Biochemist: The target is enamine/imine deaminase, with this sequence: MKIERHHSQPRLSASVGYGDLIFLSGQTPVSSDDDIRQQTREVLAKIDALLAEAGSDNRHILSAQVWLKTMARDFAGFNEVWVAWMPEGHSPARAAVQAEMARPDILVEVMVTAVRS

The starting nanobody, numbered sequentially along its chain, is: EVQLVESGGGVVQPGGSLRLSCAASGFTFGPYAVYWYRQAAGIERELIASITASGATYYVDSVKGRFTISRDNSENTMYLQMNSLRAEDTGLYYCAAIFRIVSGREVSFEKYWGQGTLVTVSS

This is the structural model for those sequences.
Amino acid sequence: MKIERHHSQPRLSASVGYGDLIFLSGQTPVSSDDDIRQQTREVLAKIDALLAEAGSDNRHILSAQVWLKTMARDFAGFNEVWVAWMPEGHSPARAAVQAEMARPDILVEVMVTAVRS
Amino acid sequence: EVQLVESGGGVVQPGGSLRLSCAASGFTFGPYAVYWYRQAAGIERELIASITASGATYYVDSVKGRFTISRDNSENTMYLQMNSLRAEDTGLYYCAAIFRIVSGREVSFEKYWGQGTLVTVSS
Repeated sequence: MKIERHHSQPRLSASVGYGDLIFLSGQTPVSSDDDIRQQTREVLAKIDALLAEAGSDNRHILSAQVWLKTMARDFAGFNEVWVAWMPEGHSPARAAVQAEMARPDILVEVMVTAVRS
Repeated sequence: EVQLVESGGGVVQPGGSLRLSCAASGFTFGPYAVYWYRQAAGIERELIASITASGATYYVDSVKGRFTISRDNSENTMYLQMNSLRAEDTGLYYCAAIFRIVSGREVSFEKYWGQGTLVTVSS
């Protein structure tokens, strides 16, 4: 099988394909507003766009890794947006943990692996 | 250049209806989510409705059941149908979207806003 790399830069590719598997780089928000619901909507919108380019969608996500800056404060708000976005019956394997983020204004980062639809 | 232009605002009596439109231009490609925000005088803008690339919708409780968001991808236009309007729905209505910007091999995302359309609900 051939490894396909899309939008490659020295540090990362936006997506990597291997057969039917699609690996997205971790996605961070567009805005810096201190609003977990807004930041999560932005992250998920970026994931939607990248999956569509790769021939997939949020019904075909296999796994998701979630990093939150402040779990106690933001886990409920993150999940509200996540559940609203996720099609019924299609939730992936998911881990959500607290981590120090690359910048202090980033509240959430999400990395997904999917399969072509 | 990417532009978002709202239209359809106006003056309407309580209980009336309006349909807002948001037309995108200069957008090159990629699915995107669309957001409608409302800003009442002296208040920060609030998200009231959104539709994802896959068609999933969100509505804030105060408009749920009265407002419907939809989109026409063939015309790059999104709509907000507002029914059973109330005085508290008065405000500036903005559409927003996140577009992917590709420059050479780099991919970035930017959030774009329209300039707003005024909705006034008064007797």

Structural biologist: All the structures here, and every verdict on whether binding rises, falls or holds, are computed rather than measured.

Biochemist: What happens in the first step, with Y35N in the nanobody's CDR1 and T52K and Y58I in CDR2?

Structural biologist: The variant scores far below the starting design, which remains our template, the design each step builds on. Originally, binder Y35 grazes target R41, E42 and A45, T52 rests on target W85, and Y58 lies against R41. The variant has no reliable pose. Losing two aromatic rings near R41 may matter, but the three effects cannot be separated.

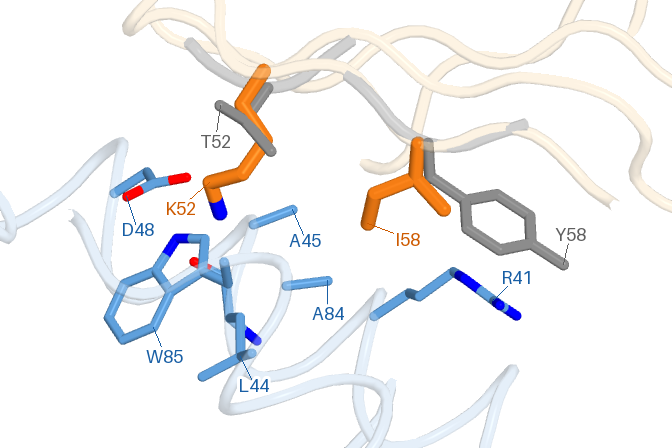
T52K and Y58I are overlaid on the earlier pose near target R41 and W85, with old side chains gray, new ones orange and target residues blue. Here and below, any dashes link polar atoms that lie close in one sampled model; a bond that most other predictions lack is treated as absent in the text.

Biochemist: What about Y32A in CDR1?

Structural biologist: It is predicted to boost binding, and the variant becomes the template. Neither the tyrosine nor the much smaller alanine keeps a steady contact with the target, so the contacts don't explain the gain.

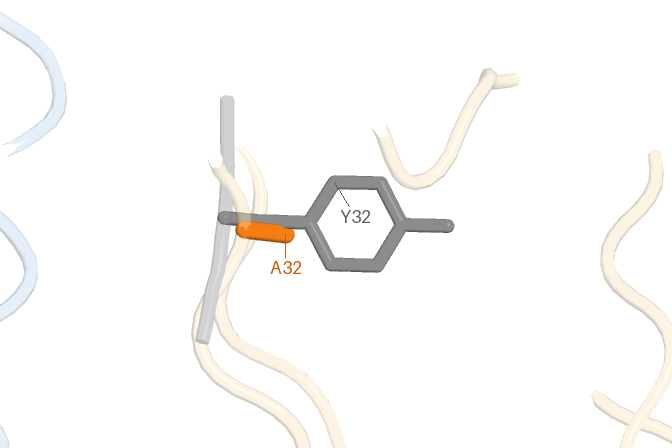
Y32A is shown with no target residue close enough to draw.

Biochemist: How do S50Q and A53Y in CDR2 fare with I98Y in CDR3?

Structural biologist: They score far below the template. Binder S50 skims target R41, A53 sits against target D48, and I98 packs against target V30 and E42. All three replacements add bulk, so crowding could be why no convincing complex emerges.

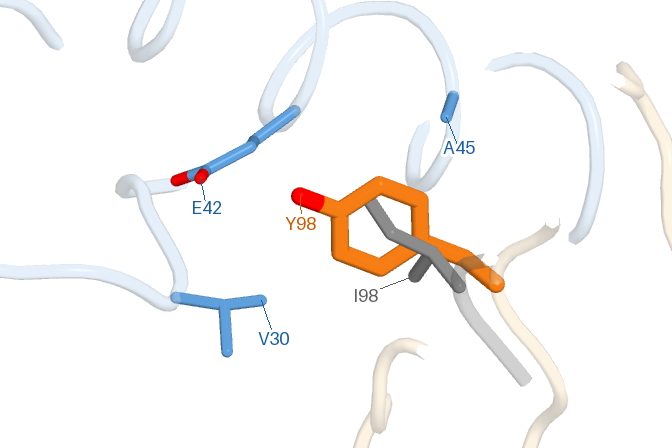
I98Y appears beside target V30, E42 and A45.

Biochemist: And F109D alone, in CDR3?

Structural biologist: That is predicted to diminish binding sharply. The phenylalanine lies on target K46, A49 and L50, where the lysine's carbon chain and two nonpolar side chains suit a hydrophobic ring. With aspartate, the binder cannot be placed reliably. A short, charged group probably covers this patch poorly and is costly to remove from water.

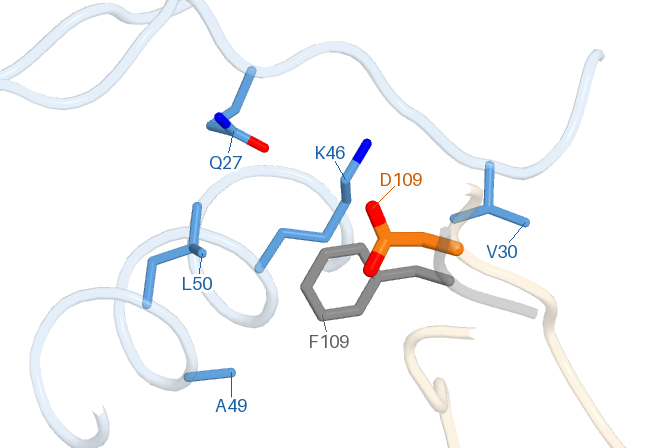
F109D is shown with target K46, A49 and L50.

Biochemist: Next come P31I and Y35R in CDR1, with Y58Q.

Structural biologist: This set scores far below the template. There, binder Y35 leans on target R41, while P31 and Y58 only brush target A52 and R41, respectively. The variant's pose is uncertain. An arginine at 35 might repel R41, though this step doesn't isolate that replacement.

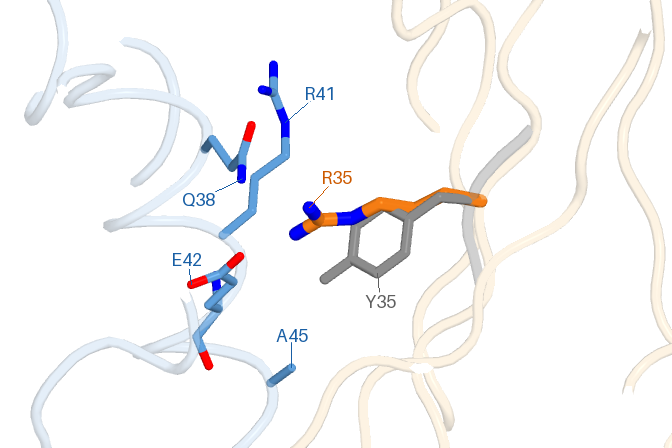
Y35R is laid onto the earlier pose near target Q38, R41, E42 and A45.

Biochemist: What does V107I do in CDR3?

Structural biologist: It scores about level, so the template keeps valine. Both side chains rest against target H7, and binder Y58 also settles onto target R41 in the variant. The position seems to accept either branched nonpolar residue, with no evident benefit from the extra carbon.

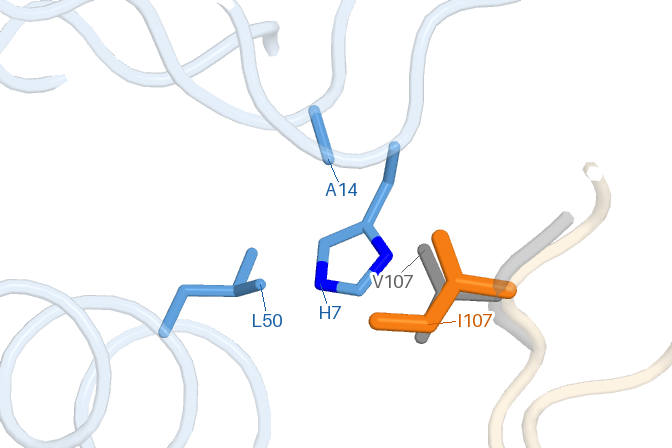
V107I appears with target H7, A14 and L50.

Biochemist: Suppose CDR3 takes E106Q, V107H and F109L together.

Structural biologist: They are predicted to diminish binding greatly. In the template, binder E106 meets target Q9, V107 meets H7, and F109 covers the patch around target A49. No dependable pose remains for comparison. Leucine preserves hydrophobicity but lacks the broad ring, and histidine makes 107 more polar; any of the three replacements could contribute.

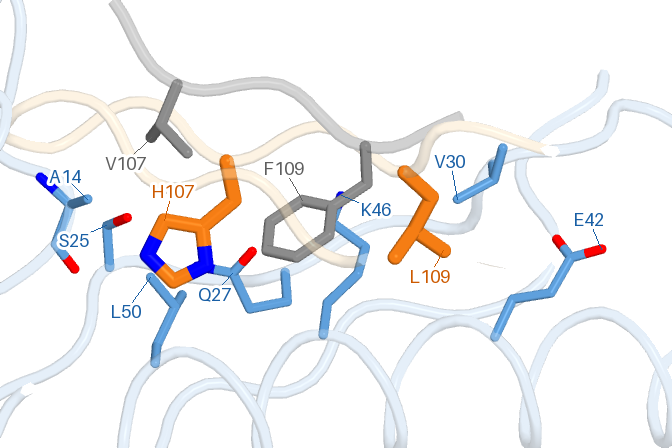
F109L and V107H are overlaid on the earlier pose near target A14, V30, K46 and L50.

Biochemist: How does S50D turn out?

Structural biologist: It scores below the template. Where serine hardly reaches target R41, aspartate packs against it and forms a salt bridge. Binder Y58 and R100 also gain packing, on target R41 and E53. However, binder Y35 loses its packing on R41, and A53 its packing on target D48. Those losses, plus the cost of partly burying a charge, may outweigh the new bridge.

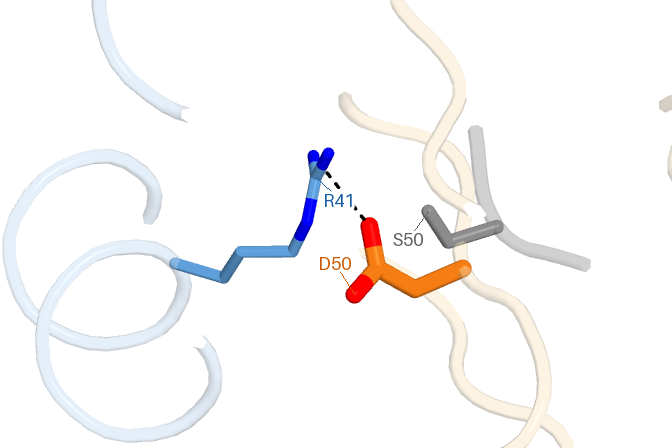
S50D is drawn beside target R41.

Biochemist: What about R105S, V107N and K111V, all in CDR3?

Structural biologist: The result falls far below the template. Beforehand, binder R105 hydrogen-bonds through its backbone to target Q9, V107 touches target H7, and K111 forms a salt bridge with target E42. Afterwards there is no trustworthy pose. Two positive charges and a nonpolar side chain go at once, so the cause stays unresolved.

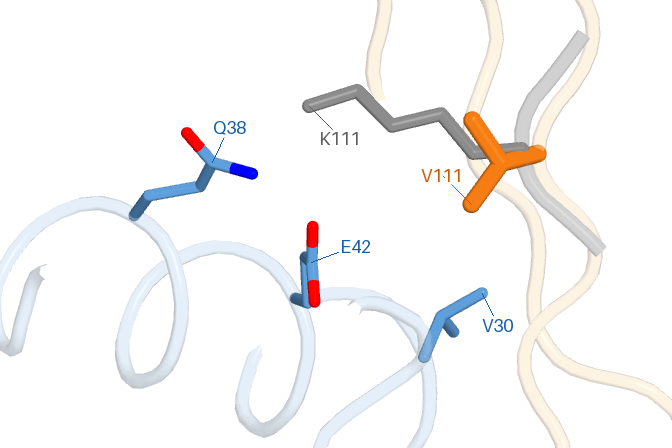
K111V is placed on the earlier pose near target V30, Q38 and E42.

Biochemist: And A33W in CDR1, combined with I98W and F109D?

Structural biologist: This combination is predicted to diminish binding severely. Binder A33 lightly touches target A45, while I98 and F109 cover the surface from target V30 to L50. The variant finds no clear placement. F109D does comparable damage alone, so we learn little about either tryptophan.

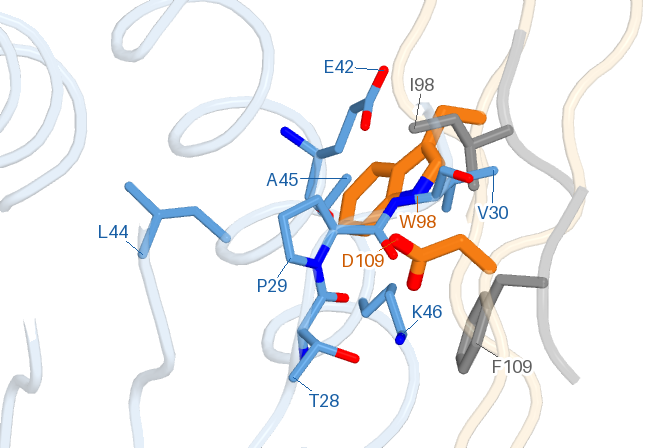
F109D and I98W are overlaid on the earlier pose near target V30, E42, A45 and K46.

Biochemist: What does P31M do by itself?

Structural biologist: It scores far below the template. Proline only grazes target A52, whereas methionine packs against A52 and E53, and binder A33 closes onto target A45. Yet binder Y35, T52 and A53 lose their packing on target R41, W85 and D48. The longer side chain, or the loss of proline's rigidity, may shift the binder so that a local gain costs contacts elsewhere.

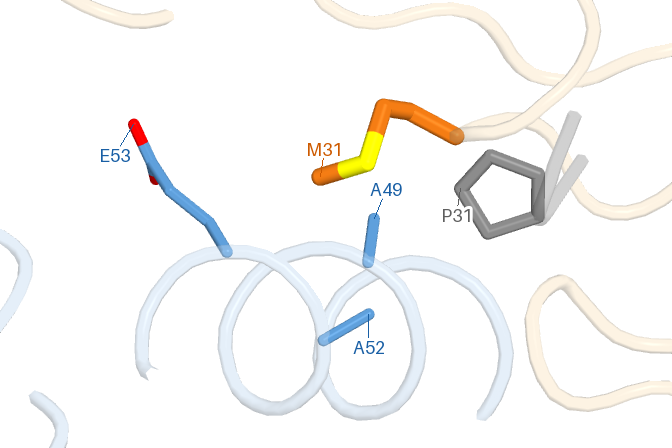
P31M is shown with target A49, A52 and E53.

Biochemist: The next step joins A33L in CDR1 with A56L and Y58W in CDR2.

Structural biologist: Together they are predicted to boost binding, and all three enter the template. The alanines at 33 and 56 scarcely reach target A45 and A84. Now L33 nestles against target R41, E42 and A45, L56 reaches target W85, and W58 lies on R41, which the tyrosine only skims.

Elsewhere, binder A32 gains packing on A45, and binder Y35 and Y37 hydrogen-bond to target E42 and Q38. Binder Y35 and L47 give up packing on R41, as T52 does on W85. The larger hydrophobic side chains plausibly fill space against the target's helices, but the credit belongs to the group.

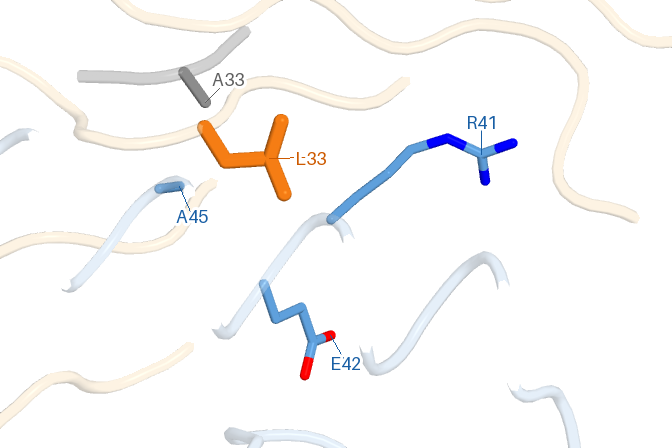
A33L appears against target R41, E42 and A45.

Biochemist: How about F99Y in CDR3?

Structural biologist: It scores far below the new template. F99 has no steady target contact, and the tyrosine variant has no reliable pose, so contacts offer no explanation. Perhaps the added hydroxyl disturbs the binder's own packing and with it the loop's shape.

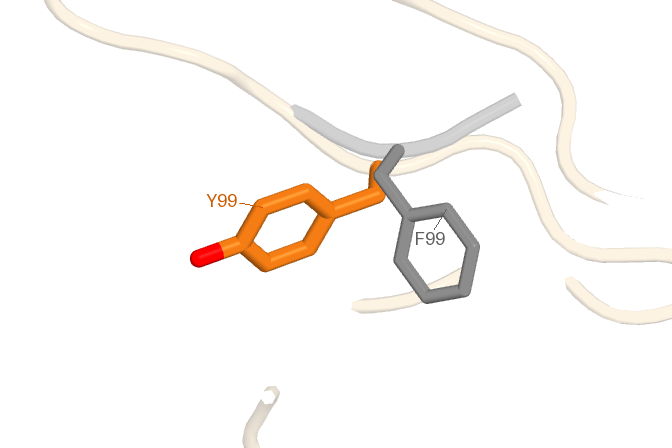
F99Y is shown without target residues, as none is near enough to draw.

Biochemist: What follows from T52S in CDR2, with V102I and E106R in CDR3?

Structural biologist: The variant scores above the template and takes its place. Binder position 52 has no steady target contact before or after, 102 stays against target H7, and 106 stays against target Q9. Isoleucine adds a little nonpolar surface and arginine reverses a charge, but the unchanged contacts don't reveal what helps.

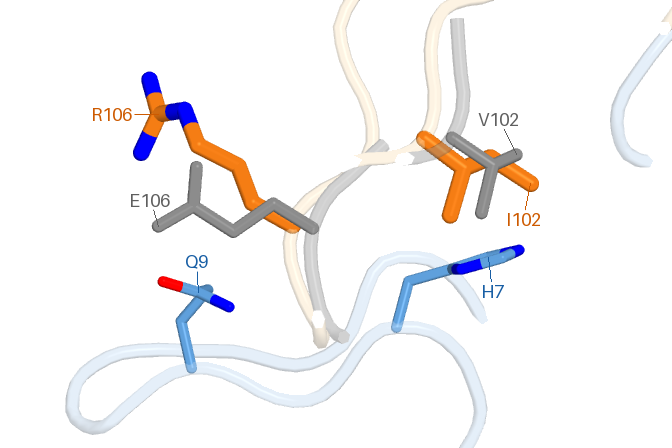
E106R and V102I are drawn with target H7 and Q9.

Biochemist: And G55D and W58F in CDR2, plus K111L?

Structural biologist: Predicted binding is essentially unchanged, and the template stays. Binder position 55 makes no lasting contact either way, and phenylalanine at 58 lies on target R41 as tryptophan does. In this template K111 hydrogen-bonds to target S31, while leucine just brushes target V30. That bond looks dispensable, at least in this combination.

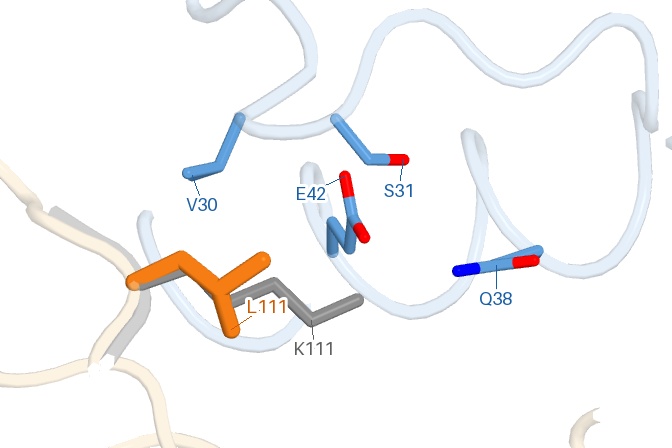
K111L is shown near target V30, S31, Q38 and E42.

Biochemist: What happens with A32Y, I98L and K111R?

Structural biologist: They are predicted to diminish binding markedly. Restoring tyrosine at 32 loses alanine's contact with target A45. Leucine at 98 keeps target V30 but lets go of E42, and binder F109 comes off target L50. R111 exchanges the bond to S31 for salt bridges with target D33 and E42. As with S50D, new charge pairs apparently fail to make up for lost packing.

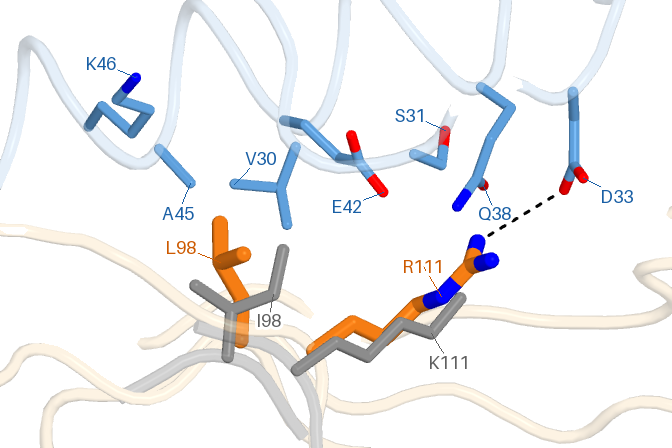
K111R and I98L appear with target V30, S31, D33 and E42.

Biochemist: What about R106K alone?

Structural biologist: It scores on a par with the template, which retains arginine. Both residues lie against target Q9, so these two long, positive side chains seem interchangeable here.

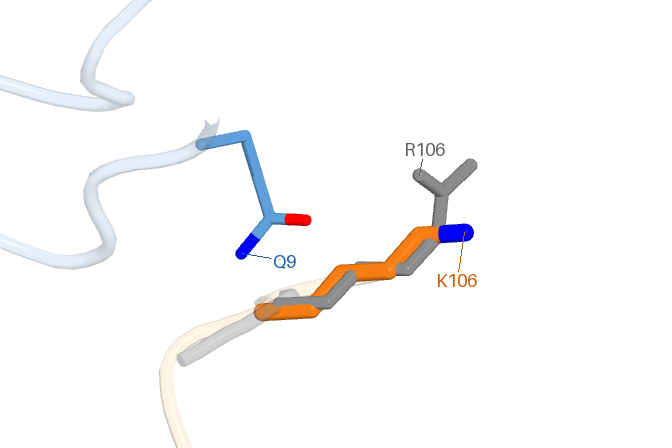
R106K is drawn next to target Q9.

Biochemist: How do W58Y, R106D and K111S compare?

Structural biologist: They score below the template. Tyrosine still meets target R41 and aspartate still meets Q9, but serine loses the bond to target S31 and only grazes V30. Binder Y35 and L47 also lose packing on target E42 and Q38. A preference for positive over negative charge at 106 would fit the steps so far, though none isolates it.

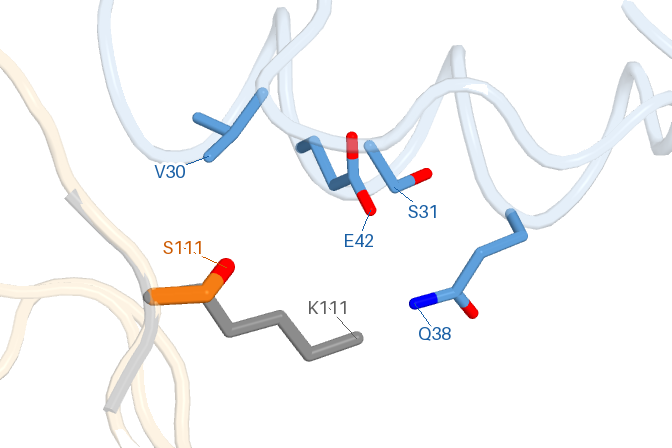
K111S is shown alongside target V30, S31, Q38 and E42.

Biochemist: And L33A, L56A and W58Y?

Structural biologist: This variant scores far below the template. Binder A33 keeps only a light touch on target A45, losing R41 and E42, and A56 no longer reaches target W85, although Y58 still rests on R41. Binder Y35 loses both its hydrogen bond and its packing with E42, and L47 leaves target Q38, while K111 regains its salt bridge to E42. Undoing the earlier trio supports its value as a group.

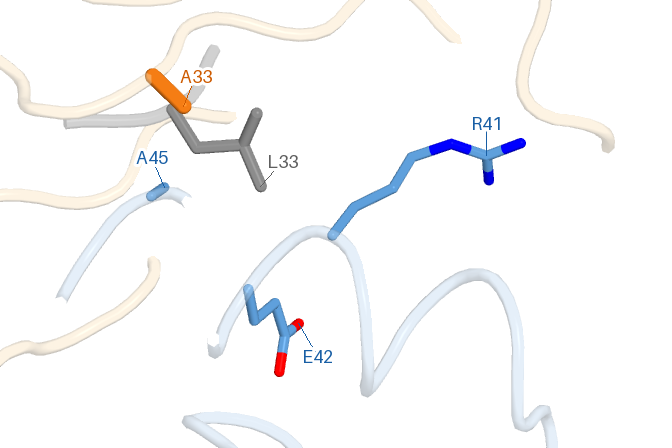
L33A appears with target R41, E42 and A45.

Biochemist: Which design comes out best overall?

Structural biologist: The template carrying Y32A, A33L, T52S, A56L, Y58W, V102I and E106R. It scores far above the start, and its interface is predicted with confidence. Its sequence is: EVQLVESGGGVVQPGGSLRLSCAASGFTFGPALVYWYRQAAGIERELIASISASGLTWYVDSVKGRFTISRDNSENTMYLQMNSLRAEDTGLYYCAAIFRIISGRRVSFEKYWGQGTLVTVSS

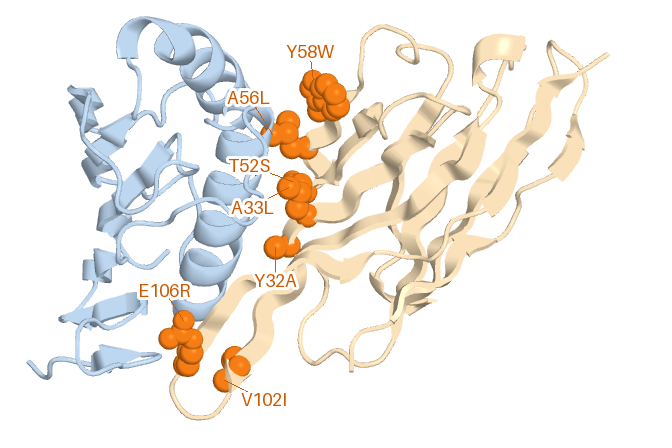
The whole final complex shows the target in pale blue and the binder in pale orange, with side chains that differ from the start as orange spheres.

Biochemist: So what does this target want from a binder?

Structural biologist: The predictions favor close hydrophobic packing along the target helix that runs through Q38 to E53. That means leucine at binder 33 and an aromatic ring at 58 around target R41, together with leucine at 56 on nearby W85. They also favor a small residue at 32, keeping I98 against target V30 and E42, and keeping F109 over target K46, A49 and L50.

Polar contacts frame this packing: binder Y35 pairs with target E42, framework Y37 with Q38, and R100 with E53. On the target's loop, H7 suits branched nonpolar residues at binder 102 and 107, while Q9 meets the backbone of binder R105 and either arginine or lysine at 106. Binder position 111 appears more forgiving.

The predictions argue against aspartate at binder 109 or 50, methionine in place of P31, and tyrosine in place of F99, even though F99 makes no steady target contact. They also disfavor gaining a salt bridge at the expense of the packing around it.